# Nanobody substitutions at a helical site on a Prevotellaceae helicase-associated domain

The site on this helicase-associated domain-containing protein from Prevotellaceae posed a mixed chemical problem. Its helices displayed leucines and a tryptophan among lysines, arginines and acidic residues, so a binder had to cover nonpolar surface while accommodating charges of both signs. All structures and binding effects described here were computed, and none was measured.

Target sequence: MATVNETKWLTKYQQLKDYVEQHHQLPDKKKVENRGLLNWWKYNKKLAKLDKLSEEKLRMLQELSDSRIIKSDKKALFL

Starting nanobody (VHH): QLQLVETGGGLVKPGGSLRLSCVVSGFSVSIHAMAWVRQAPGKELEWVSSILPLFDEIYYEDSVKGRFTISTDNAKNTLYLQMSSLKPEDTAVYYCARVRLPEGEILYWGQGTQVTVSS

Backbone model:
């Protein structure tokens, strides 16, 4: 069962997931319209550092992070 | 259940290199803050390096920057510390740990592996 806090977290997760699926990157910190999503990502990083995120949430964030396109990986393909 | 096993320590001359490995079972190294800490004889634990792979965070203590490299192999669930340009003051038991950052509180750690740097 989802609590109010779990529902708020899942809502933000879905918003960030939609952003990454559309743009293939995390929100750019230089754009004002991205502040809410970027701040939420940083909040979860803080909780992860403190070991205060559940394993389930950490795995959800990992799947989202893995869906990004990382330009450094393309350089490795020319070896 | 939760187990961290360090290997790769040994005796090496100054200027030498070693690679420490930490095989982890019971949790994923890729999504938790992990660290190498060390303890020299008669001294307190010293934080060496930390990594939080999910968020692309890597940190080093100033005295090891440029000489040590922390990394993970997520497929093998293994944490590494590549040490080069070793000095006698690096002599210590090295522990792999899951930690809280930034303060470095150790939540789980292994038995350690001895690194001895001497001529």
């Amino acid at each position: 069962m989802a609590t109010v806090n779990e529902t708020k977290w899942l809502t933000k997760y879905q918003q960030l997931k939609d952003y990454v699926e559309q743009h293939h990157q995390l929100p750019d910190k230089k754009k004002v319209e991205n502040r809410g999503l970027l701040n939420w990502w940083k909040y979860n990083k803080k909780l992860a550092k403190l070991d205060k995120l559940s394993e389930e949430k950490l795995r959800m964030l990992q799947e989202l992070s893995d869906s990004r396109i990382i330009k450094s990986d393309k350089k490795a393909l020319f070896l | 259940q939760l187990q961290l096993v360090e290997t790769g320590g040994g005796l090496v001359k100054p200027g030498g290199s070693l690679r420490l490995s930490c095989v982890v079972s019971g949790f994923s190294v890729s999504i938790h803050a992990m660290a190498w800490v060390r303890q020299a004889p008669g001294k307190e634990l010293e934080w060496v390096s930390s990594i939080l792979p999910l968020f692309d965070e890597i940190y080093y203590e100033d005295s090891v920057k440029g000489r040590f490299t922390i990394s993970t192999d997520n497929a093998k669930n293994t944490l590494y510390l590549q040490m080069s340009s070793l000095k006698p003051e690096d002599t210590a038991v090295y522990y792999c740990a899951r930690v809280r950052l930034p303060e470095g509180e150790i939540l789980y750690w292994g038995q350690g592996t001895q690194v001895t740097v001497s001529s």

Numbering runs sequentially along each chain and follows no antibody scheme. Each variant was built on the running best, initially the starting nanobody, and compared with it.

## L to K at position 54, F to L at position 55, R to N at position 100

In the binder's CDR2, L54 lay against target L61 and Q62, and F55 against W41, N44, K45 and A48. In CDR3, R100 touched target L50 and hydrogen-bonded to its backbone. With all three replaced, predicted binding was greatly reduced.

No reliable pose emerged. Placing a charge beside a target leucine and removing an aromatic ring may both have been costly, but their effects were not separated.

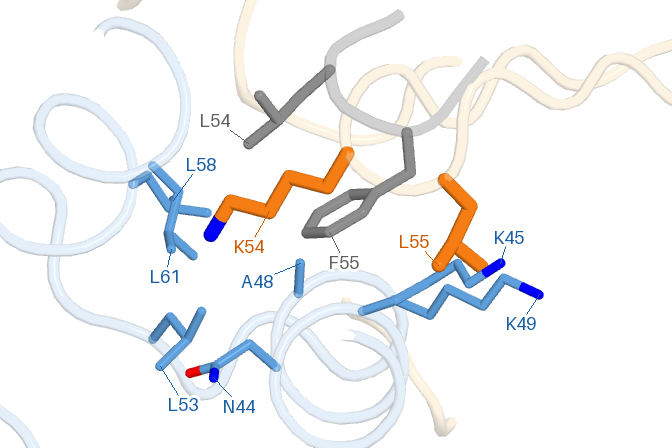
F to L at position 55 and L to K at position 54, overlaid on the earlier pose, with old side chains gray, new ones orange, and target residues including K45, A48 and L61 blue. In every panel, a dashed line is a polar contact in that particular model; the text follows the consensus of the predictions, so the two can differ.

## I to Y at position 31, H to N at position 32, L to R at position 101

CDR1 residue I31 rested on target L58 and Q62, while its neighbor H32 only grazed D51 and L58. Binder L101 lay against target K49, their backbones joined by a hydrogen bond. Predicted affinity was much lower for this variant.

Its contacts could not be assigned with confidence. An arginine near target K49 might have been repelled, although either CDR1 substitution could also have contributed.

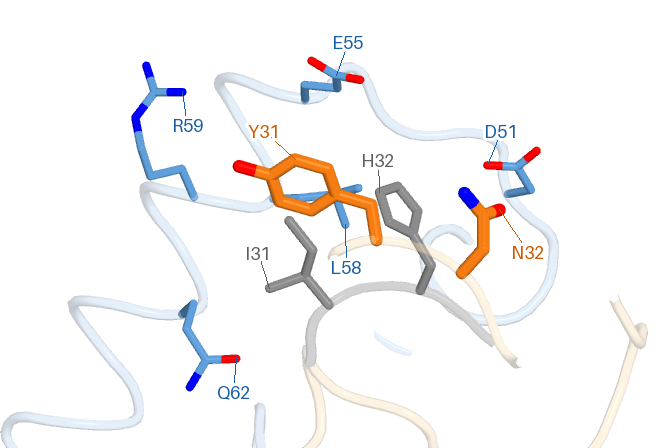
I to Y at position 31 and H to N at position 32, near target D51, L58 and Q62.

## Y to W at position 59

Binder Y59 formed a hydrogen bond with target K49. Exchanging it for tryptophan left predicted binding essentially unchanged, and the substitution was not kept.

W59 leaned against K49 without the hydrogen bond, and binder E57 lost its packing against that lysine. The gains and losses may have roughly cancelled.

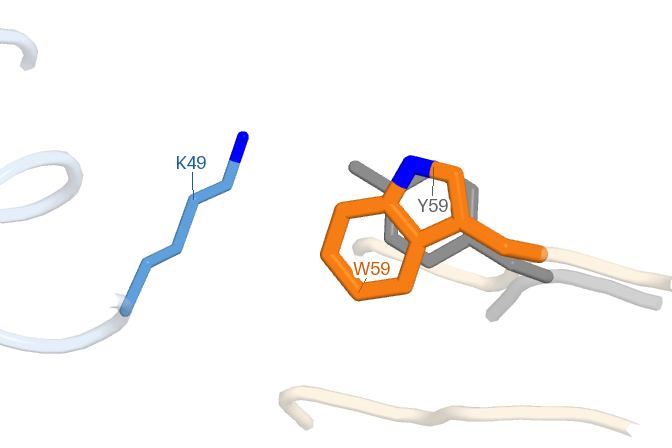
Y to W at position 59, beside target K49.

## S to H at position 30, F to S at position 55, E to Y at position 57

Binder S30 hydrogen-bonded to target Q62, F55 covered the patch around target W41, and E57 formed salt bridges with target K45 and K49. Predicted affinity decreased sharply when they were substituted.

The complex could not be modelled reliably. Serine offers little nonpolar surface and tyrosine lacks a negative charge, so packing and charge pairing plausibly suffered together.

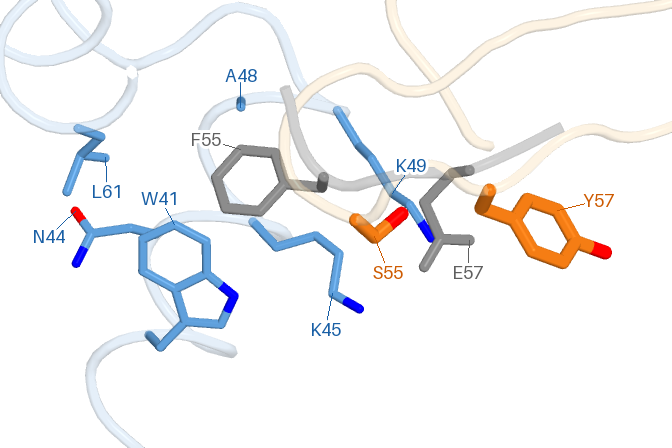
F to S at position 55 and E to Y at position 57, overlaid on the earlier pose near target W41, K45 and K49.

## L to S at position 54, Y to D at position 59, L to Y at position 101

Before these substitutions, binder L54 contacted target L61 and Q62, while Y59 and L101 both engaged target K49. The variant had lower predicted affinity.

Its placement was uncertain. A small, polar serine may have left target L61 poorly covered, but that substitution was not tested alone.

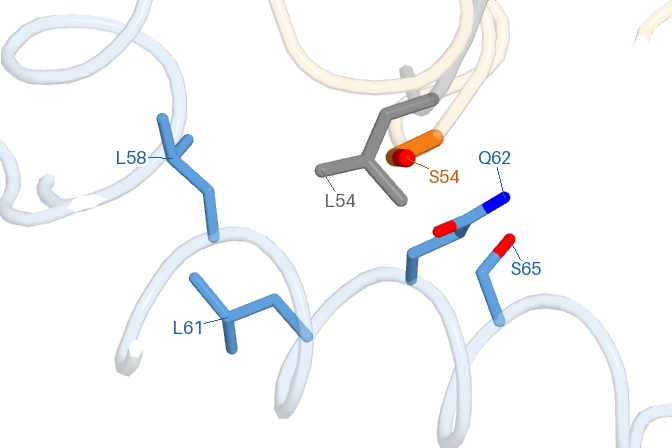
L to S at position 54, with target L58, L61, Q62 and S65.

## R to V at position 98

Binder R98 made a salt bridge with D51, in a target loop. Valine here was expected to reduce affinity severely.

No dependable pose remained. Short and uncharged, valine cannot pair with a carboxylate, so this single substitution suggested that the salt bridge was important, though the arginine may also have supported the shape of CDR3.

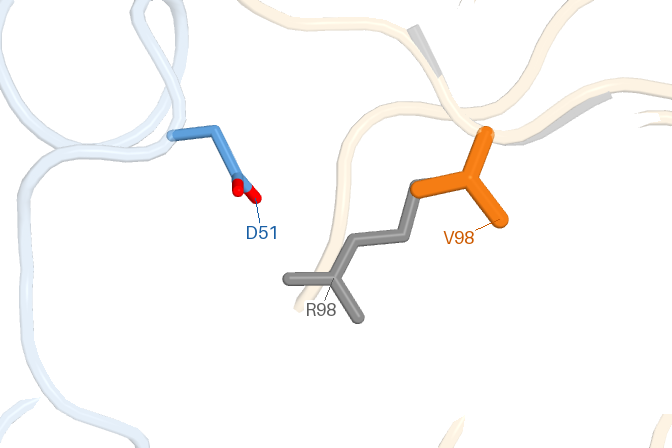
R to V at position 98, overlaid on the earlier pose beside target D51.

## I to D at position 31, L to H at position 54, V to T at position 99

Binder I31 and L54 together covered target L58, L61 and Q62, whereas V99 only brushed target K49. Making all three more polar reduced predicted binding substantially.

The new contacts were unresolved. Burying polar groups, especially aspartate, against leucines strips away water without supplying a partner, which offered one possible explanation.

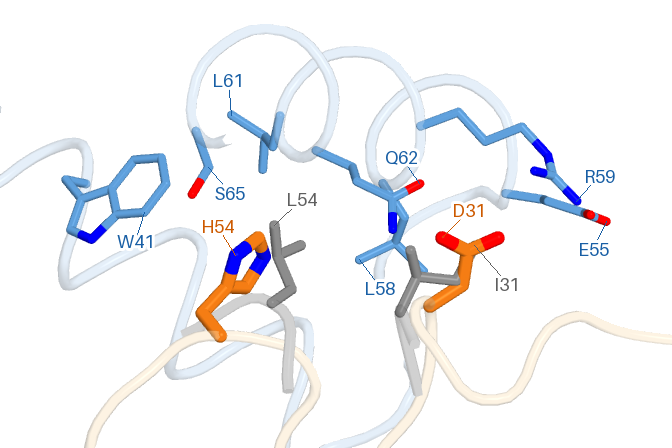
I to D at position 31 and L to H at position 54, overlaid on the earlier pose near target E55, L58, L61 and Q62.

## E to R at position 57

Binder E57 lay against target K45 and K49 and formed salt bridges with both. After the charge reversal, predicted affinity was far lower.

The nanobody could not be placed with confidence. The likely reason was electrostatic, since arginine would bring positive charge to two lysines that had previously shared an acidic partner.

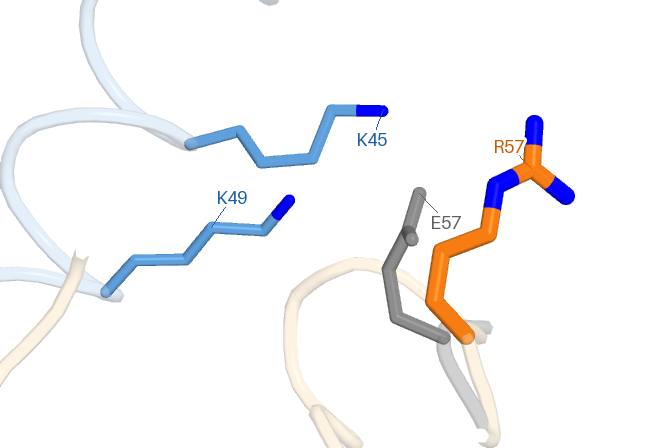
E to R at position 57, overlaid on the earlier pose beside target K45 and K49.

## S to G at position 30, I to F at position 31, L to P at position 101

Binder S30 hydrogen-bonded to target Q62, I31 touched target L58 and Q62, and L101 held target K49 through packing and a backbone hydrogen bond. Predicted binding was reduced in this variant.

No trustworthy pose was obtained. Glycine loosens a backbone and proline constrains it, so either loop might have changed shape. The phenylalanine's own effect remained unknown.

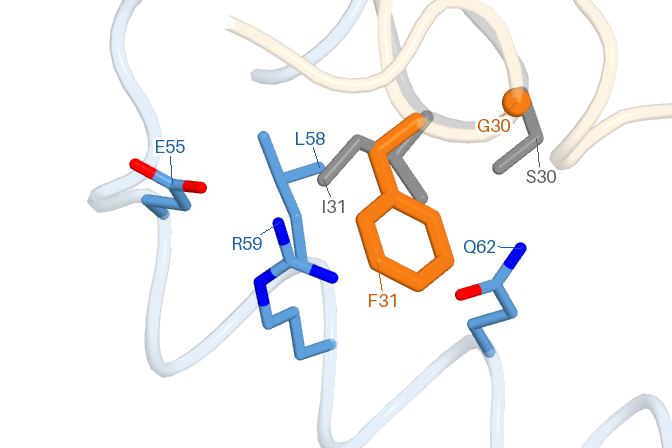
S to G at position 30 and I to F at position 31, overlaid on the earlier pose near target E55, L58, R59 and Q62.

## L to V at position 52, L to Y at position 54, F to A at position 55

Binder L52 made only glancing contact with target A48 and K49, while L54 and F55 covered the surface that included target W41, A48 and L61. This remodelling of CDR2 brought a large decrease in predicted affinity.

The resulting arrangement was unclear. Alanine may have left a gap where the phenyl ring had been, and a larger residue at position 54 evidently did not rescue the combination.

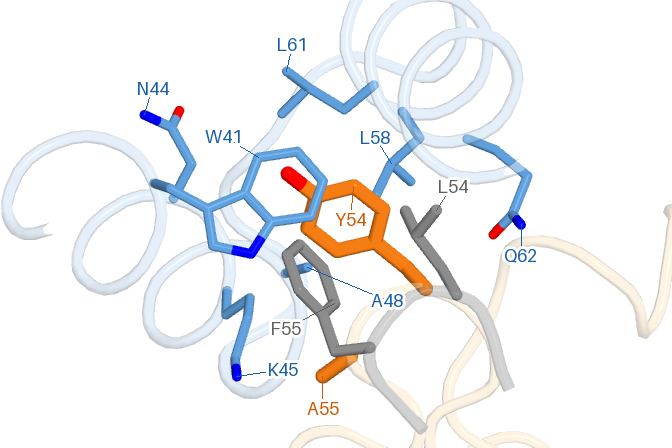
L to Y at position 54 and F to A at position 55, near target W41, A48, L61 and Q62.

## D to W at position 56, E to Y at position 57, R to Y at position 100

Binder D56 was paired with target R68, E57 with target K45 and K49, and R100 with the backbone of target L50. Aromatic residues at these positions were expected to reduce affinity greatly.

Modelling gave no convincing complex. Removing both acids probably deprived the target's basic side chains of their counter-charges.

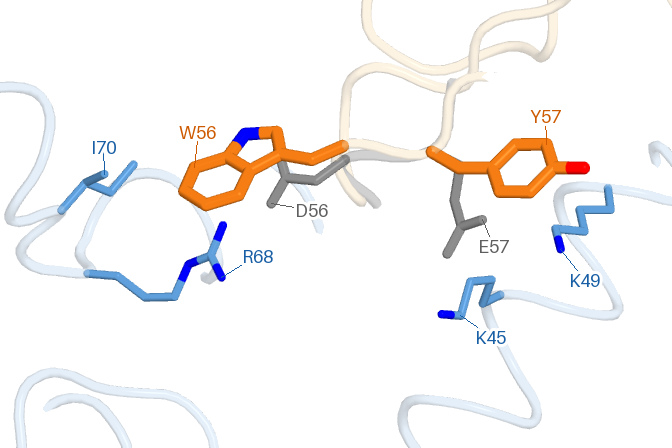
D to W at position 56 and E to Y at position 57, overlaid on the earlier pose near target K45, K49, R68 and I70.

## Y to N at position 59, R to K at position 98, L to Y at position 101

Binder Y59 and L101 contacted target K49, and R98 was salt-bridged to target D51. Predicted affinity decreased with these substitutions.

There was no reliable pose to explain why. Lysine kept the charge but may have lacked arginine's reach and hydrogen-bonding geometry. Tyrosine at position 101, shared with an earlier unfavorable variant, was another candidate.

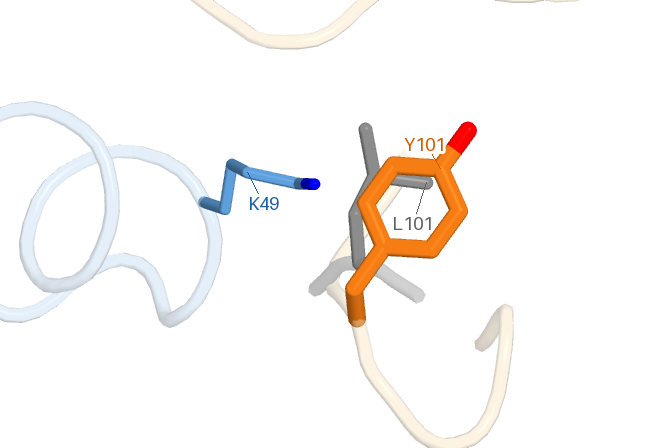
L to Y at position 101, beside target K49.

## L to P at position 101

This time proline alone was introduced at binder L101, which touched target K49 and hydrogen-bonded to its backbone. Predicted binding was strongly reduced.

The new contacts could not be established. Proline has no amide hydrogen to donate and restricts backbone angles, so it probably disrupted the main-chain pairing as well as the leucine's packing.

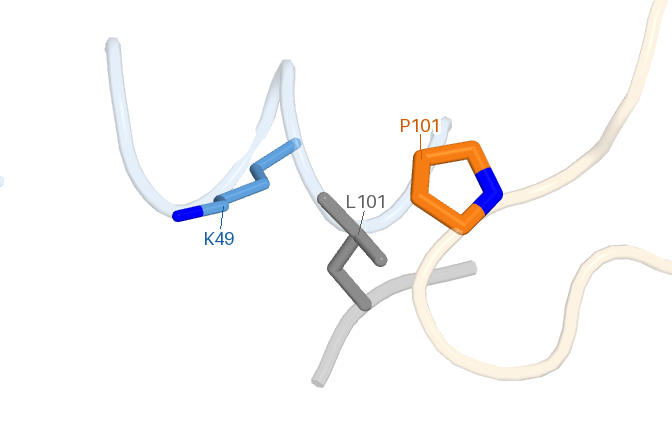
L to P at position 101, beside target K49.

## I to W at position 31

Binder I31 sat against target L58 and Q62. With tryptophan in its place, predicted affinity increased, and this variant became the running best.

W31 kept those partners and also reached target E55 and R59. Elsewhere, binder H32 gained a hydrogen bond to target D51, while E57 lost its packing against target K49 but kept the salt bridge. The broad indole probably covered more of the helix, including the nonpolar stems of charged side chains. Tyrosine and phenylalanine had appeared here only alongside other substitutions, so those variants did not show whether a smaller ring would serve.

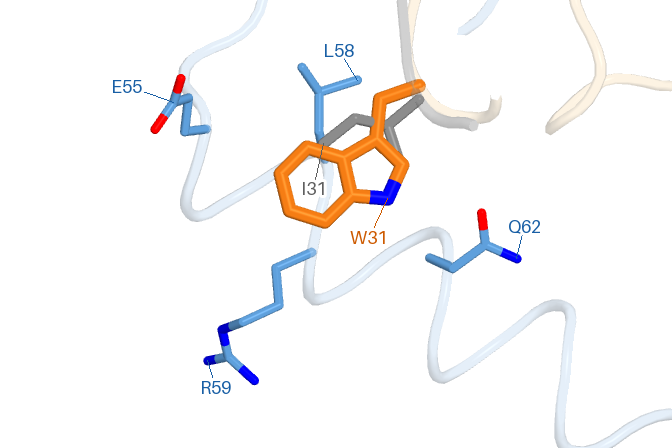
I to W at position 31, with target E55, L58, R59 and Q62.

## D to H at position 56

In the running best, now carrying W31, binder D56 formed a salt bridge with target R68. Histidine lowered predicted affinity and was not carried forward.

H56 still hydrogen-bonded to R68, and binder L54 gained contact with target W41. A mostly neutral imidazole apparently could not replace the attraction of a full negative charge, even with that extra packing.

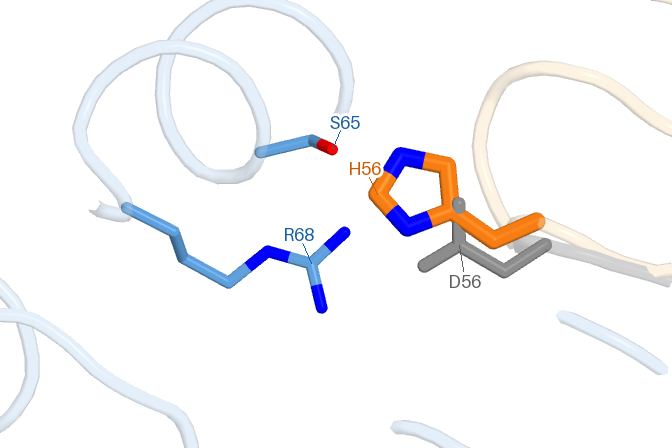
D to H at position 56, near target S65 and R68.

## R to L at position 100

Binder R100 rested on target L50 and hydrogen-bonded to its backbone. Predicted binding was about the same with leucine, so the running best retained arginine.

L100 gave up the hydrogen bond but lay against both L50 and D51 of the target. Nonpolar contact seemed to compensate for the lost polar interaction.

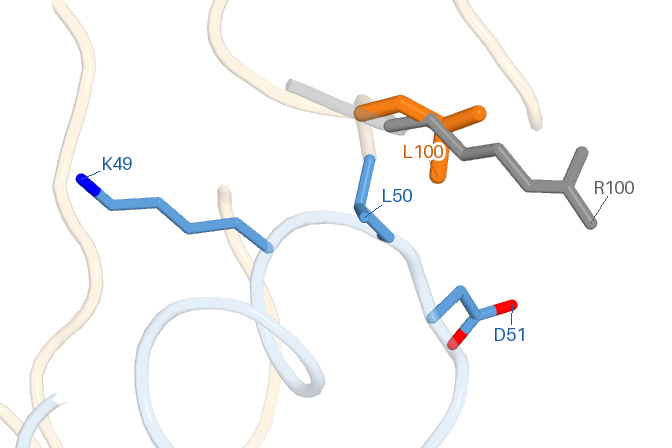
R to L at position 100, with target K49, L50 and D51.

## P to A at position 53, Y to L at position 59, R to L at position 100

Binder P53 had no persistent target contact, Y59 hydrogen-bonded to target K49, and R100 engaged target L50. Together, the substitutions improved predicted binding, and all three entered the running best.

Neither A53 nor L59 touched the target consistently. L100 again met target L50 and D51, and binder W31 gained a hydrogen bond to target Q62. Because L100 alone had made little difference, the gain presumably involved position 53, position 59 or the combination. Removing proline might have let CDR2 settle differently, but the contacts did not establish a cause.

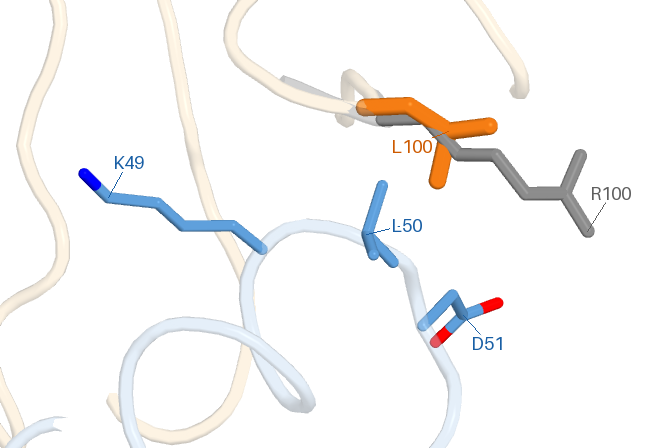
R to L at position 100 in the combined variant, with target K49, L50 and D51.

## The final design and what the predictions favored

The best design overall carried I to W at position 31, P to A at position 53, Y to L at position 59 and R to L at position 100. Its predicted affinity was much higher than that of the starting nanobody, with moderate confidence in the modelled interface.

Final sequence: QLQLVETGGGLVKPGGSLRLSCVVSGFSVSWHAMAWVRQAPGKELEWVSSILALFDEILYEDSVKGRFTISTDNAKNTLYLQMSSLKPEDTAVYYCARVLLPEGEILYWGQGTQVTVSS

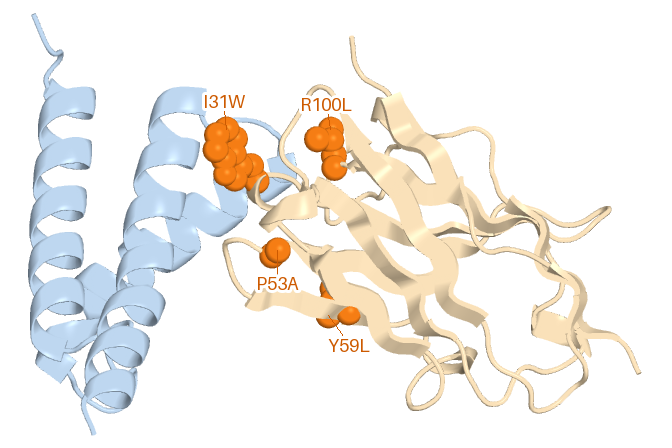
The final complex, with the target pale blue, the binder pale orange, and side chains that differ from the start as orange spheres.

The predictions favored nonpolar coverage of the helices, bordered by complementary charges. Tryptophan suited binder position 31, where it spanned target E55, L58, R59 and Q62, flanked by hydrogen bonds from binder S30 and H32. Binder L54 covered target L61, and F55 covered the patch around target W41. Both appeared worth keeping hydrophobic, although neither was substituted alone.

Single substitutions supported acidic residues at binder position 56, facing target R68, and position 57, facing target K45 and K49. They also supported arginine at position 98 opposite target D51, and a residue such as leucine at position 101 that could pair with the backbone of target K49. Positions 59 and 100 were more permissive, and their original hydrogen bonds were dispensable.

The predictions argued against removing or reversing the salt-bridging charges and against proline at position 101. With less certainty, they also disfavored shrinking F55 or placing small polar or charged side chains against the target's L58 and L61.